# Design review: a minibinder for N-acetylmuramoyl-L-alanine amidase

The target is a bacterial N-acetylmuramoyl-L-alanine amidase.

Target sequence: MTLRIENHKLVGDQVSHRDTPNRGGAMTPSYLVLHYTAGRSLESSVESLCTRKPQGNASAHLVLGRDGRIVQLAPFNIVTWHAGVSQWAGLVGLNSHSIGIEMDNAGLLKRVGSQYQAWFGKAYPEDEVLMAAHRNGGPVSPWHTYSEVQIERAIELADLLVEHYGLKDVLGHEDIAPGRKSDPGPAFPLAALKSRVLGREDDSPPRYVVTASSLNIRKGPDASFEPVAAALRKGTEVFLLEARDRWSLVEVVSNAEVEGWVSNSFIAAVAAPRAAHASPPEATAGEKASGRSARSAAREPAEKKARRAKKHRPAKNA

Starting binder sequence: MRKIRSKKEEELFLDLYHLNFPFDEIFEILDYGEEYFDNNDISKYKLTKEKIEIIKKLLKSLKE

Predicted complex (target, then binder):
């Protein structure tokens, strides 16, 4: 059953509802904020977020389990208490401006002997641990991974919510409360989610890196076309503007005046950090380019049409 | 090995986490108990005196 929204409530497969008393008044959401629960389970987090406590109340709109179950705790037009002291884009206190999703995930782990443990003492297997530095700084640390089902569900939710409410951005708690909060953390592919859900509102096309020691960049999409500039060196970053079956139109990140066609065999996508190291993925460049067709170079050899690559950087408050 | 924690201690950990305390500070709070709030500046968390006293009572009950 496809997810949909009816009267600010989610309807669909694996969706249930439990009203939290921890809520405020009406609001119009402008942002989506993603969190990890730092908890043991979906069920324990739902219980916590639906319990009044005199020392302080917390809640969110949705809690998302590792198996794709979703529990909605409040209508999307009602304030929940998920963001705490926060700021973004000139706003202070994001609870009144955002929808909050808590993803069931233990968050930051610690190595204890031969194990990786959450703060509550549960050990997680190594295939559920990502060794990474947080993009806001700090040492390489073990982070609890998100399941594939959970990630796909989060993308589906973000896409629906952004479309339904016209949301301006999708943020992590780590973005609106840097230095205090680390969720959703480096194990969550937030940049990839934003690219898929917000589309070209991202400031940059996808990044690729040259993998050959010397790579010709040409006027057209095969080896018969003359170079447009000196050959690109290994490690040169490029923006992917249009992918075809064997060739792609790219623009050099450090020099926008260099634009031309390169062989797909010698570029790889810049991947999110992994515990071991980044893999040079290349197989999906053509498929992402179909989503980039509005920015296509002319199909004819060697001739570039007046195309606009979006040069604006992703908005992030530092 | 991490210290074995009671259910109430775990609940207080999450409560402090939701009040925007970072993990390392929460561990210090749980280890030092109510004295933490007498010896450290927590004004940035914007807690009322009432909430601080409730947290202190919970910390005291965990040690007894």
């Amino acid at each position: 059953m496809t997810l949909r929204i009816e009267n600010h409530k989610l309807v669909g497969d694996q969706v249930s509802h439990r009203d939290t008393p921890n809520r405020g008044g009406a609001m119009t959401p402008s942002y989506l904020v993603l969190h990890y629960t730092a908890g043991r389970s979906l069920e324990s987090s739902v219980e916590s977020l639906c319990t009044r406590k005199p020392q302080g109340n917390a809640s969110a709109h949705l809690v998302l389990g590792r198996d794709g179950r979703i529990v909605q705790l409040a209508p999307f037009n009602i304030v929940t208490w998920h963001a705490g002291v926060s700021q973004w884009a000139g706003l202070v206190g994001l609870n009144s401006h955002s929808i909050g999703i808590e993803m069931d995930n233990a968050g930051l782990l610690k190595r204890v002997g031969s194990q990786y443990q959450a703060w509550f003492g549960k050990a997680y297997p190594e295939d559920e641990v990502l060794m990474a530095a947080h993009r806001n700084g700090g040492p390489v640390s073990p982070w609890h991974t998100y399941s594939e089902v959970q990630i796909e569900r989060a993308i589906e939710l973000a896409d629906l919510l952004v479309e339904h409410y016209g949301l301006k951005d999708v943020l992590g708690h780590e973005d609106i409360a840097p230095g205090r909060k680390s969720d959703p953390g480096p194990a969550f592919p937030l940049a990839a989610l934003k690219s898929r859900v917000l589309g070209r509102e991202d400031d940059s096309p996808p990044r690729y890196v040259v993998t050959a020691s010397s790579l010709n960049i040409r006027k057209g999409p095969d080896a018969s076309f003359e170079p447009v500039a000196a050959a690109l060196r290994k490690g040169t970053e490029v923006f992917l503007l249009e992918a075809r079956d064997r060739w792609s139109l790219v623009e050099v990140v450090s020099n926008a005046e260099v634009e031309g066609w390169v062989s797909n065999s010698f570029i790889a996508a810049v991947a999110a950090p992994r515990a071991a190291h980044a893999s040079p993925p290349e197989a999906t460049a053509g498929e992402k380019a179909s989503g980039r067709s509005a920015r296509s170079a002319a199909r004819e050899p060697a001739e570039k049409k007046a195309r606009r690559a979006k040069k604006h950087r992703p908005a992030k408050n530092a | 090995m991490r210290k074995i924690r009671s259910k109430k201690e775990e609940e207080l950990f999450l409560d402090l986490y939701h009040l925007n305390f970072p993990f390392d500070e929460i561990f210090e709070i749980l280890d030092y108990g109510e004295e933490y709030f007498d010896n450290n500046d927590i004004s940035k968390y914007k807690l009322t005196k009432e909430k601080i006293e409730i947290i202190k009572k919970l910390l005291k009950s965990l040690k007894e």

All structures and binding effects described here are computed predictions, not measurements.

## 1. F27S

The first candidate replaces Phe27, which lies in the binder's second helix and rests against the target's Trp119. Predicted binding is diminished, and the starting design stays. The candidate has no reliable docked structure, but small, polar serine probably cannot supply the hydrophobic surface that the tryptophan ring favors.

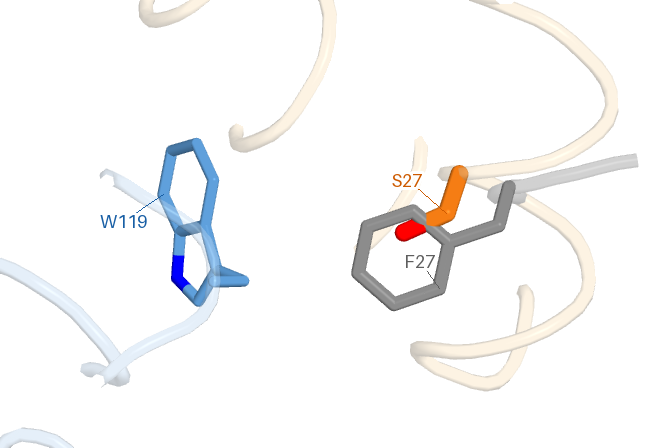
F27S beside target Trp119, with the old side chain in gray, the new one in orange and target residues in blue. Here and below, any dashes link polar atoms that lie close in one sampled model; the description keeps to bonds found in a majority of the models.

## 2. I54G

Ile54, in the binder's fourth helix, lies against target Pro54 and Gln55. In predicted binding, I54G loses to the starting design. Its placement on the target is uncertain. Glycine removes the side chain and tends to loosen helices, and either effect could explain the loss.

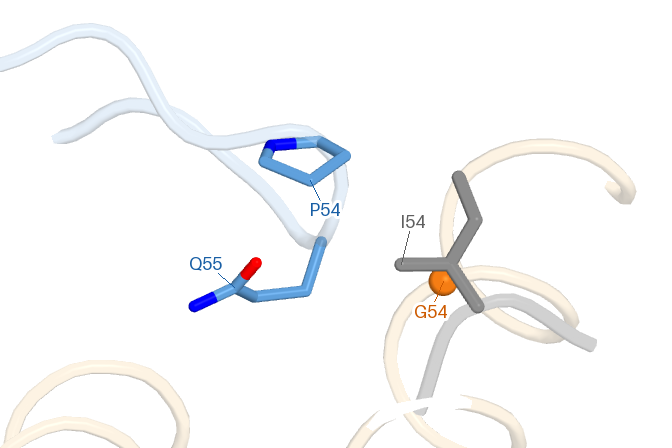
I54G with target Pro54 and Gln55.

## 3. F23Y

The binder's Phe23, in the second helix, meets target Ala38, Leu108 and Trp119. With F23Y, the binder is expected to bind less avidly. No dependable arrangement emerges, though the added hydroxyl may be hard to accommodate among these largely nonpolar neighbors.

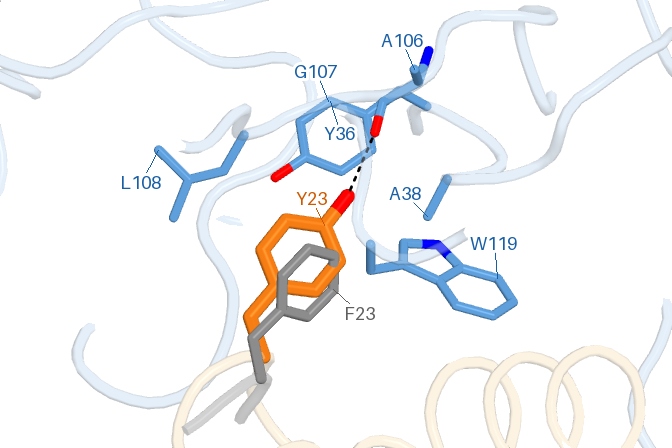
F23Y with nearby target residues, including Ala38, Leu108 and Trp119.

## 4. E11D

Glu11, in the binder's first helix, only grazes target Lys53. With E11D, the modelled binder ends up binding about as well as before, and the replacement is not kept. Aspartate retains the charge and the marginal contact, so side-chain length seems to matter little here.

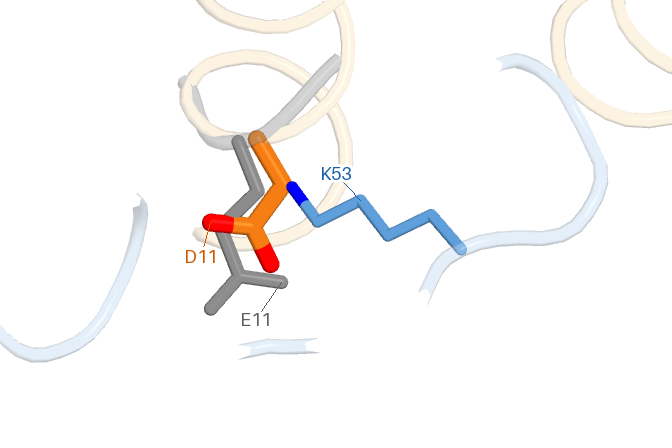
E11D near target Lys53.

## 5. L14N

The binder's Leu14 sits in the first helix, against target Trp119. L14N is predicted to leave binding essentially unchanged and is not carried forward.

Asn14 still touches Trp119 and adds a hydrogen bond to target Ser48. The binder's His18 gains a bond to the backbone of target Thr37 and contact with Leu49, while its Asn20 loses a bond to the backbone of target Val85. These gains and losses may roughly cancel.

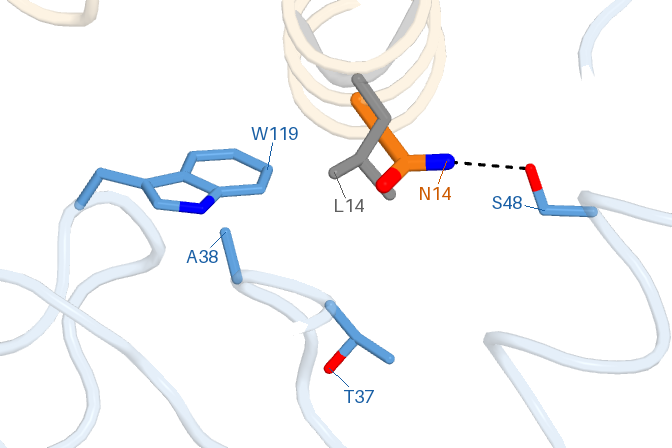
L14N with target Thr37, Ala38, Ser48 and Trp119.

## 6. E11I/Y17Q/H18Y

These replacements all fall in the binder's first helix. Glu11 skims target Lys53, and His18 touches target Ala58. Tyr17 lies against target Tyr36, Ala38 and Lys181, with a backbone hydrogen bond to the last.

The candidate should bind less avidly than the starting design. The complex cannot be modelled with confidence. Losing the ring at position 17 is a plausible cause, but the effects of the replacements cannot be separated.

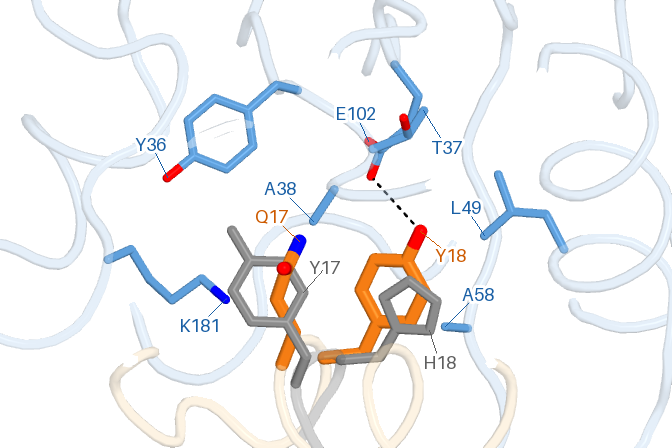
Y17Q/H18Y with target residues including Tyr36, Ala38, Ala58 and Lys181.

## 7. F13E

Phe13, in the binder's first helix, also leans on target Trp119. Computed binding is diminished with F13E. There is no trustworthy structure to inspect, but trading a hydrophobic ring for a charge probably suits this aromatic neighbor poorly.

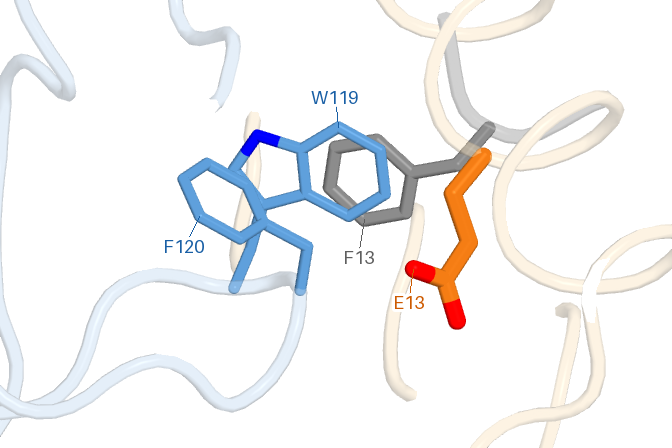
F13E with target Trp119 and Phe120.

## 8. E10S

Glu10, in the binder's first helix, forms a salt bridge with target Arg40 and touches Trp119. Between E10S and the starting design, the predicted advantage goes to the starting design. How the candidate docks is unclear. Serine has neither glutamate's charge nor its reach, so it presumably gives up the bridge.

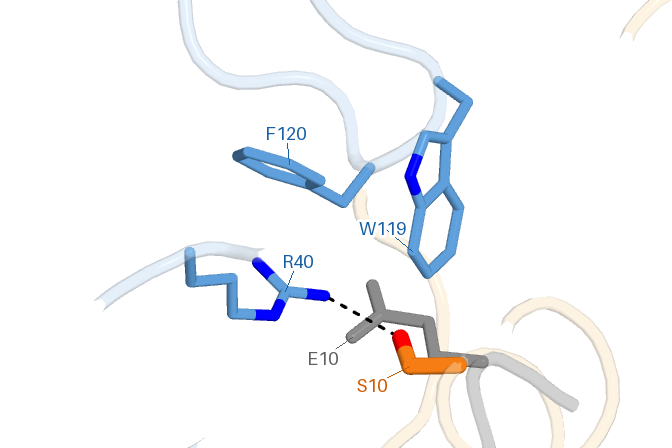
E10S with target Arg40, Trp119 and Phe120.

## 9. F13Y

This candidate returns to the binder's Phe13, beside target Trp119, and adds only a hydroxyl. With F13Y, the binder is predicted to bind less avidly. Again, no convincing complex emerges. Together with F13E, this suggests that a ring alone is insufficient and that the position favors a nonpolar side chain.

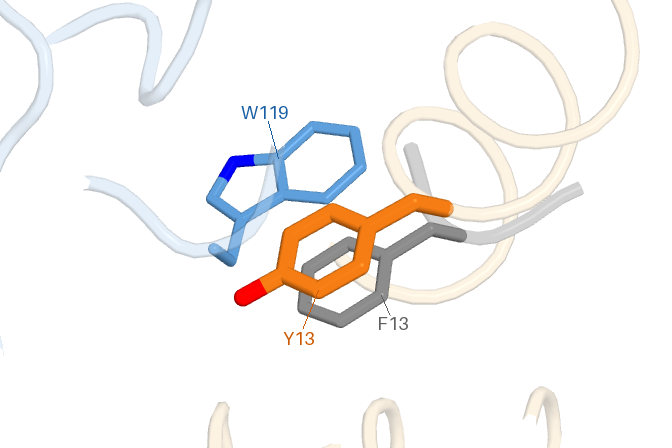
F13Y beside target Trp119.

## 10. N20G

Asn20, in the loop after the binder's first helix, hydrogen-bonds to the backbone of target Val85 and touches Lys181. With N20G, the modelled binder ends up binding far better, and this becomes the best design so far.

Gly20 makes only glancing contact with target Arg180 and Lys181, while the binder's Ile4 now reaches Trp119. These contacts hardly explain so large a gain. Glycine may relieve crowding or permit a backbone turn that seats the binder better.

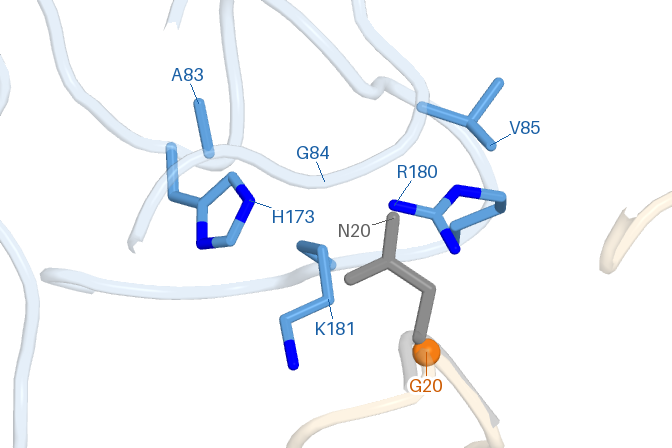
N20G with target residues including Val85, Arg180 and Lys181.

## 11. Y17W

In the N20G design, the binder's Tyr17 touches target Ala38 and Lys181 and keeps its backbone bond to Lys181. Y17W is predicted to strengthen binding and joins N20G in the best design so far.

Trp17 preserves those interactions and also reaches target Tyr36 and Asp183, so the larger ring probably fills this site more completely. Elsewhere, the binder's Leu14 gains contact with target Ala38. Its Arg5 takes over from Ile4 at target Trp119, adding a hydrogen bond to that residue's backbone, and its Met1 leaves target Lys110.

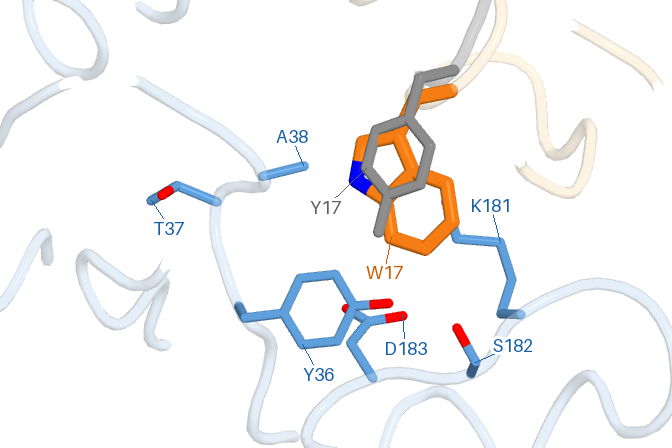
Y17W with target residues including Tyr36, Ala38, Lys181 and Asp183.

## 12. L14R

The binder's Leu14 now rests against target Ala38 and Trp119. With L14R, the candidate should bind far less avidly than the best design so far, which stays in place.

Arg14 abandons both partners and hydrogen-bonds to target Ser44 instead, and the binder's Arg5 also loses Trp119. A new backbone bond from its Gly20 to target Arg180 does not appear to compensate. Since neutral asparagine is tolerated at position 14, the likely problem is arginine's length and charge, particularly near target Arg40.

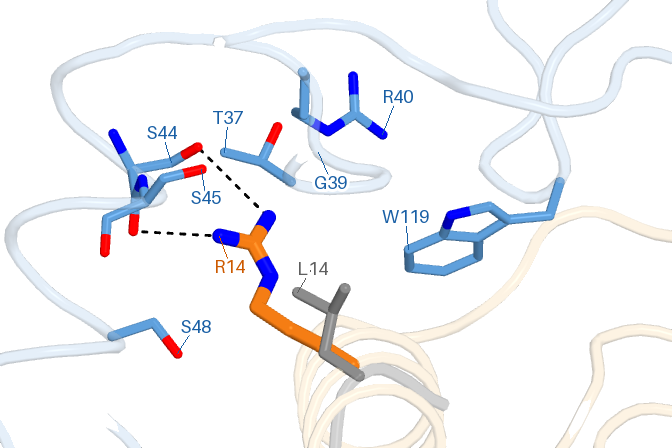
L14R with target residues including Arg40, Ser44 and Trp119.

## 13. L14F/K51N/I54V

Here the binder's Leu14, against target Ala38 and Trp119, changes along with two fourth-helix residues. Of these, Lys51 touches target Gln55, and Ile54 touches Pro54 and Gln55. Predicted binding is enhanced, and all three replacements enter the best design so far.

Phe14 keeps leucine's partners and extends to target Gly39, Ser45 and Ser48. Asn51 adds a hydrogen bond to the backbone of target Pro54, while Val54 preserves isoleucine's contacts. The binder's Trp17 and His18 gain bonds to the backbones of target Tyr36 and Thr37, respectively. His18 leaves target Ala58, and Ile4 takes Arg5's place at target Trp119. Broader packing and new hydrogen bonds could both help, so no single replacement gets the credit.

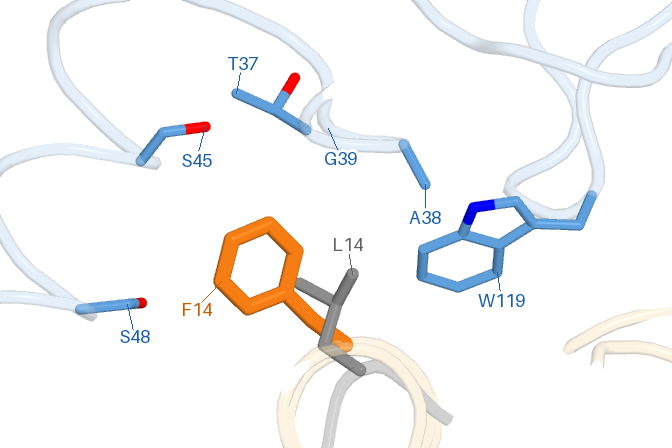
L14F with target residues including Ala38, Gly39, Ser45, Ser48 and Trp119.

## 14. W17L

The binder's Trp17 contacts target Tyr36, Ala38, Lys181 and Asp183, with hydrogen bonds involving the backbone at Tyr36 and Lys181. Against W17L, the best design so far holds a large predicted advantage and is retained.

Leu17 reaches only Ala38, and the binder's His18 loses its packing with target Thr37 and a hydrogen bond to Glu102. Hydrophobicity alone seems insufficient here, since leucine lacks the breadth and the hydrogen-bond donor of the indole ring.

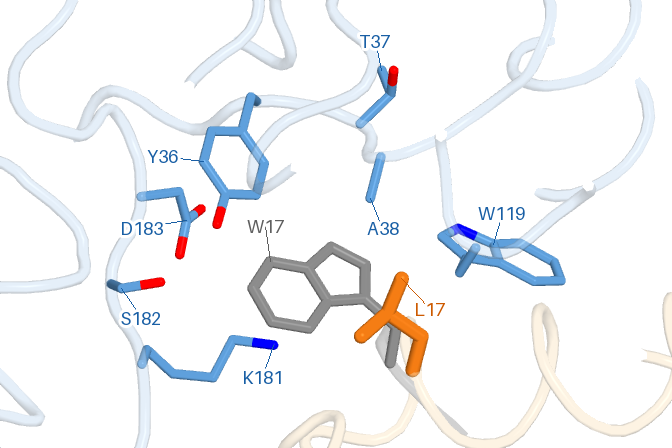
W17L with target residues including Tyr36, Ala38, Lys181 and Asp183.

## 15. N51H

The binder's Asn51 touches target Gln55 and bonds to the backbone of Pro54. With N51H, the binder is expected to bind much as before, so asparagine stays. His51 loses the bond but lies against target Gln55 and Gly56. Either the added contact compensates or the bond contributes little.

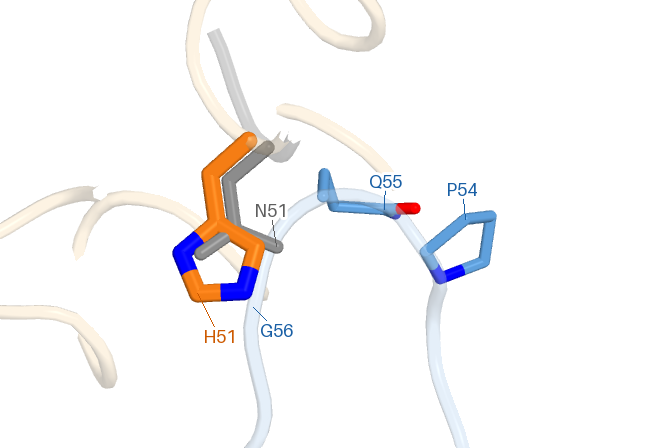
N51H with target Pro54, Gln55 and Gly56.

## 16. E10D/F14W/N51D

The binder's Glu10 pairs with target Arg40 and touches Trp119 and Phe120. Phe14 spans target Ala38, Gly39, Ser45, Ser48 and Trp119, and Asn51 meets target Pro54 and Gln55. With E10D/F14W/N51D, the modelled binder ends up binding far worse, and the replacements are discarded.

Asp10 keeps the salt bridge but loses Phe120. Trp14 gains a bond to the backbone of target Thr37 but leaves Ala38 and Gly39. Asp51, lacking asparagine's donor group, loses the Pro54 bond. The binder's Trp17 also loses its bond to target Tyr36, and its Ile4 leaves Trp119. Tryptophan may be too bulky at position 14, but no replacement here is tested alone.

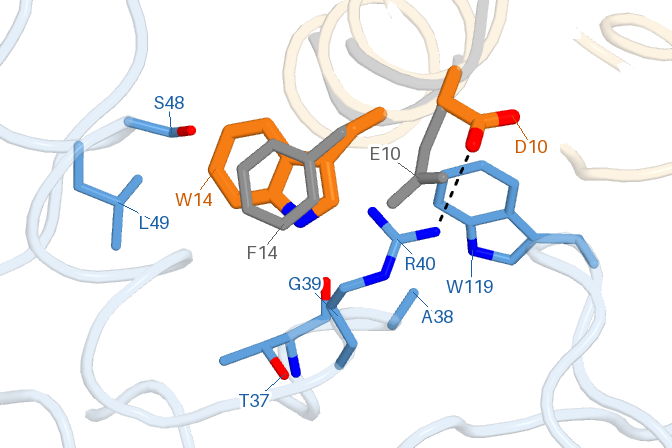
E10D/F14W with target residues including Thr37, Ala38, Arg40 and Trp119.

## The resulting design

The best design overall is candidate 13, carrying L14F/Y17W/N20G/K51N/I54V. It is predicted to bind far better than the starting design, and its interface is modelled with confidence.

Final binder sequence: MRKIRSKKEEELFFDLWHLGFPFDEIFEILDYGEEYFDNNDISKYKLTKENIEVIKKLLKSLKE

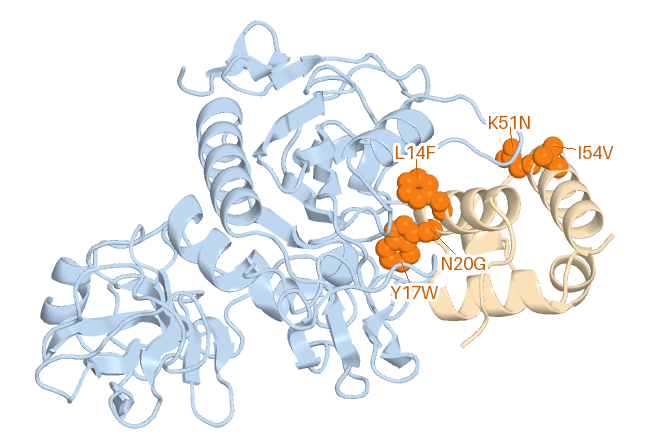
The final complex, with the target in pale blue, the binder in pale orange and side chains that differ from the start as orange spheres.

## What this target wants

The predictions favor nonpolar rings around target Trp119. Keep phenylalanine at binder positions 13 and 23, where even tyrosine is unfavorable. Phe27 also seems worth keeping, although it shows no direct contact in the final model. Binder Glu10 borders this patch and supplies an acidic partner for target Arg40.

The clearest individual gains in predicted binding come from binder Gly20, beside target Arg180, and binder Trp17, which spans target Tyr36, Ala38, Lys181 and Asp183. At position 14, the predictions favor a medium-sized, uncharged residue, with phenylalanine supported only in combination.

Against target Pro54 and Gln55, they favor a branched hydrophobic residue at binder position 54 and accept asparagine or histidine at 51. Binder Asp15 and His18 add polar contacts in the final model, to target Lys53/Gln55 and Thr37/Glu102 respectively, but neither is tested alone.

The predictions argue against serine at binder positions 10 and 27, glutamate at 13, arginine at 14, leucine at 17 and glycine at 54.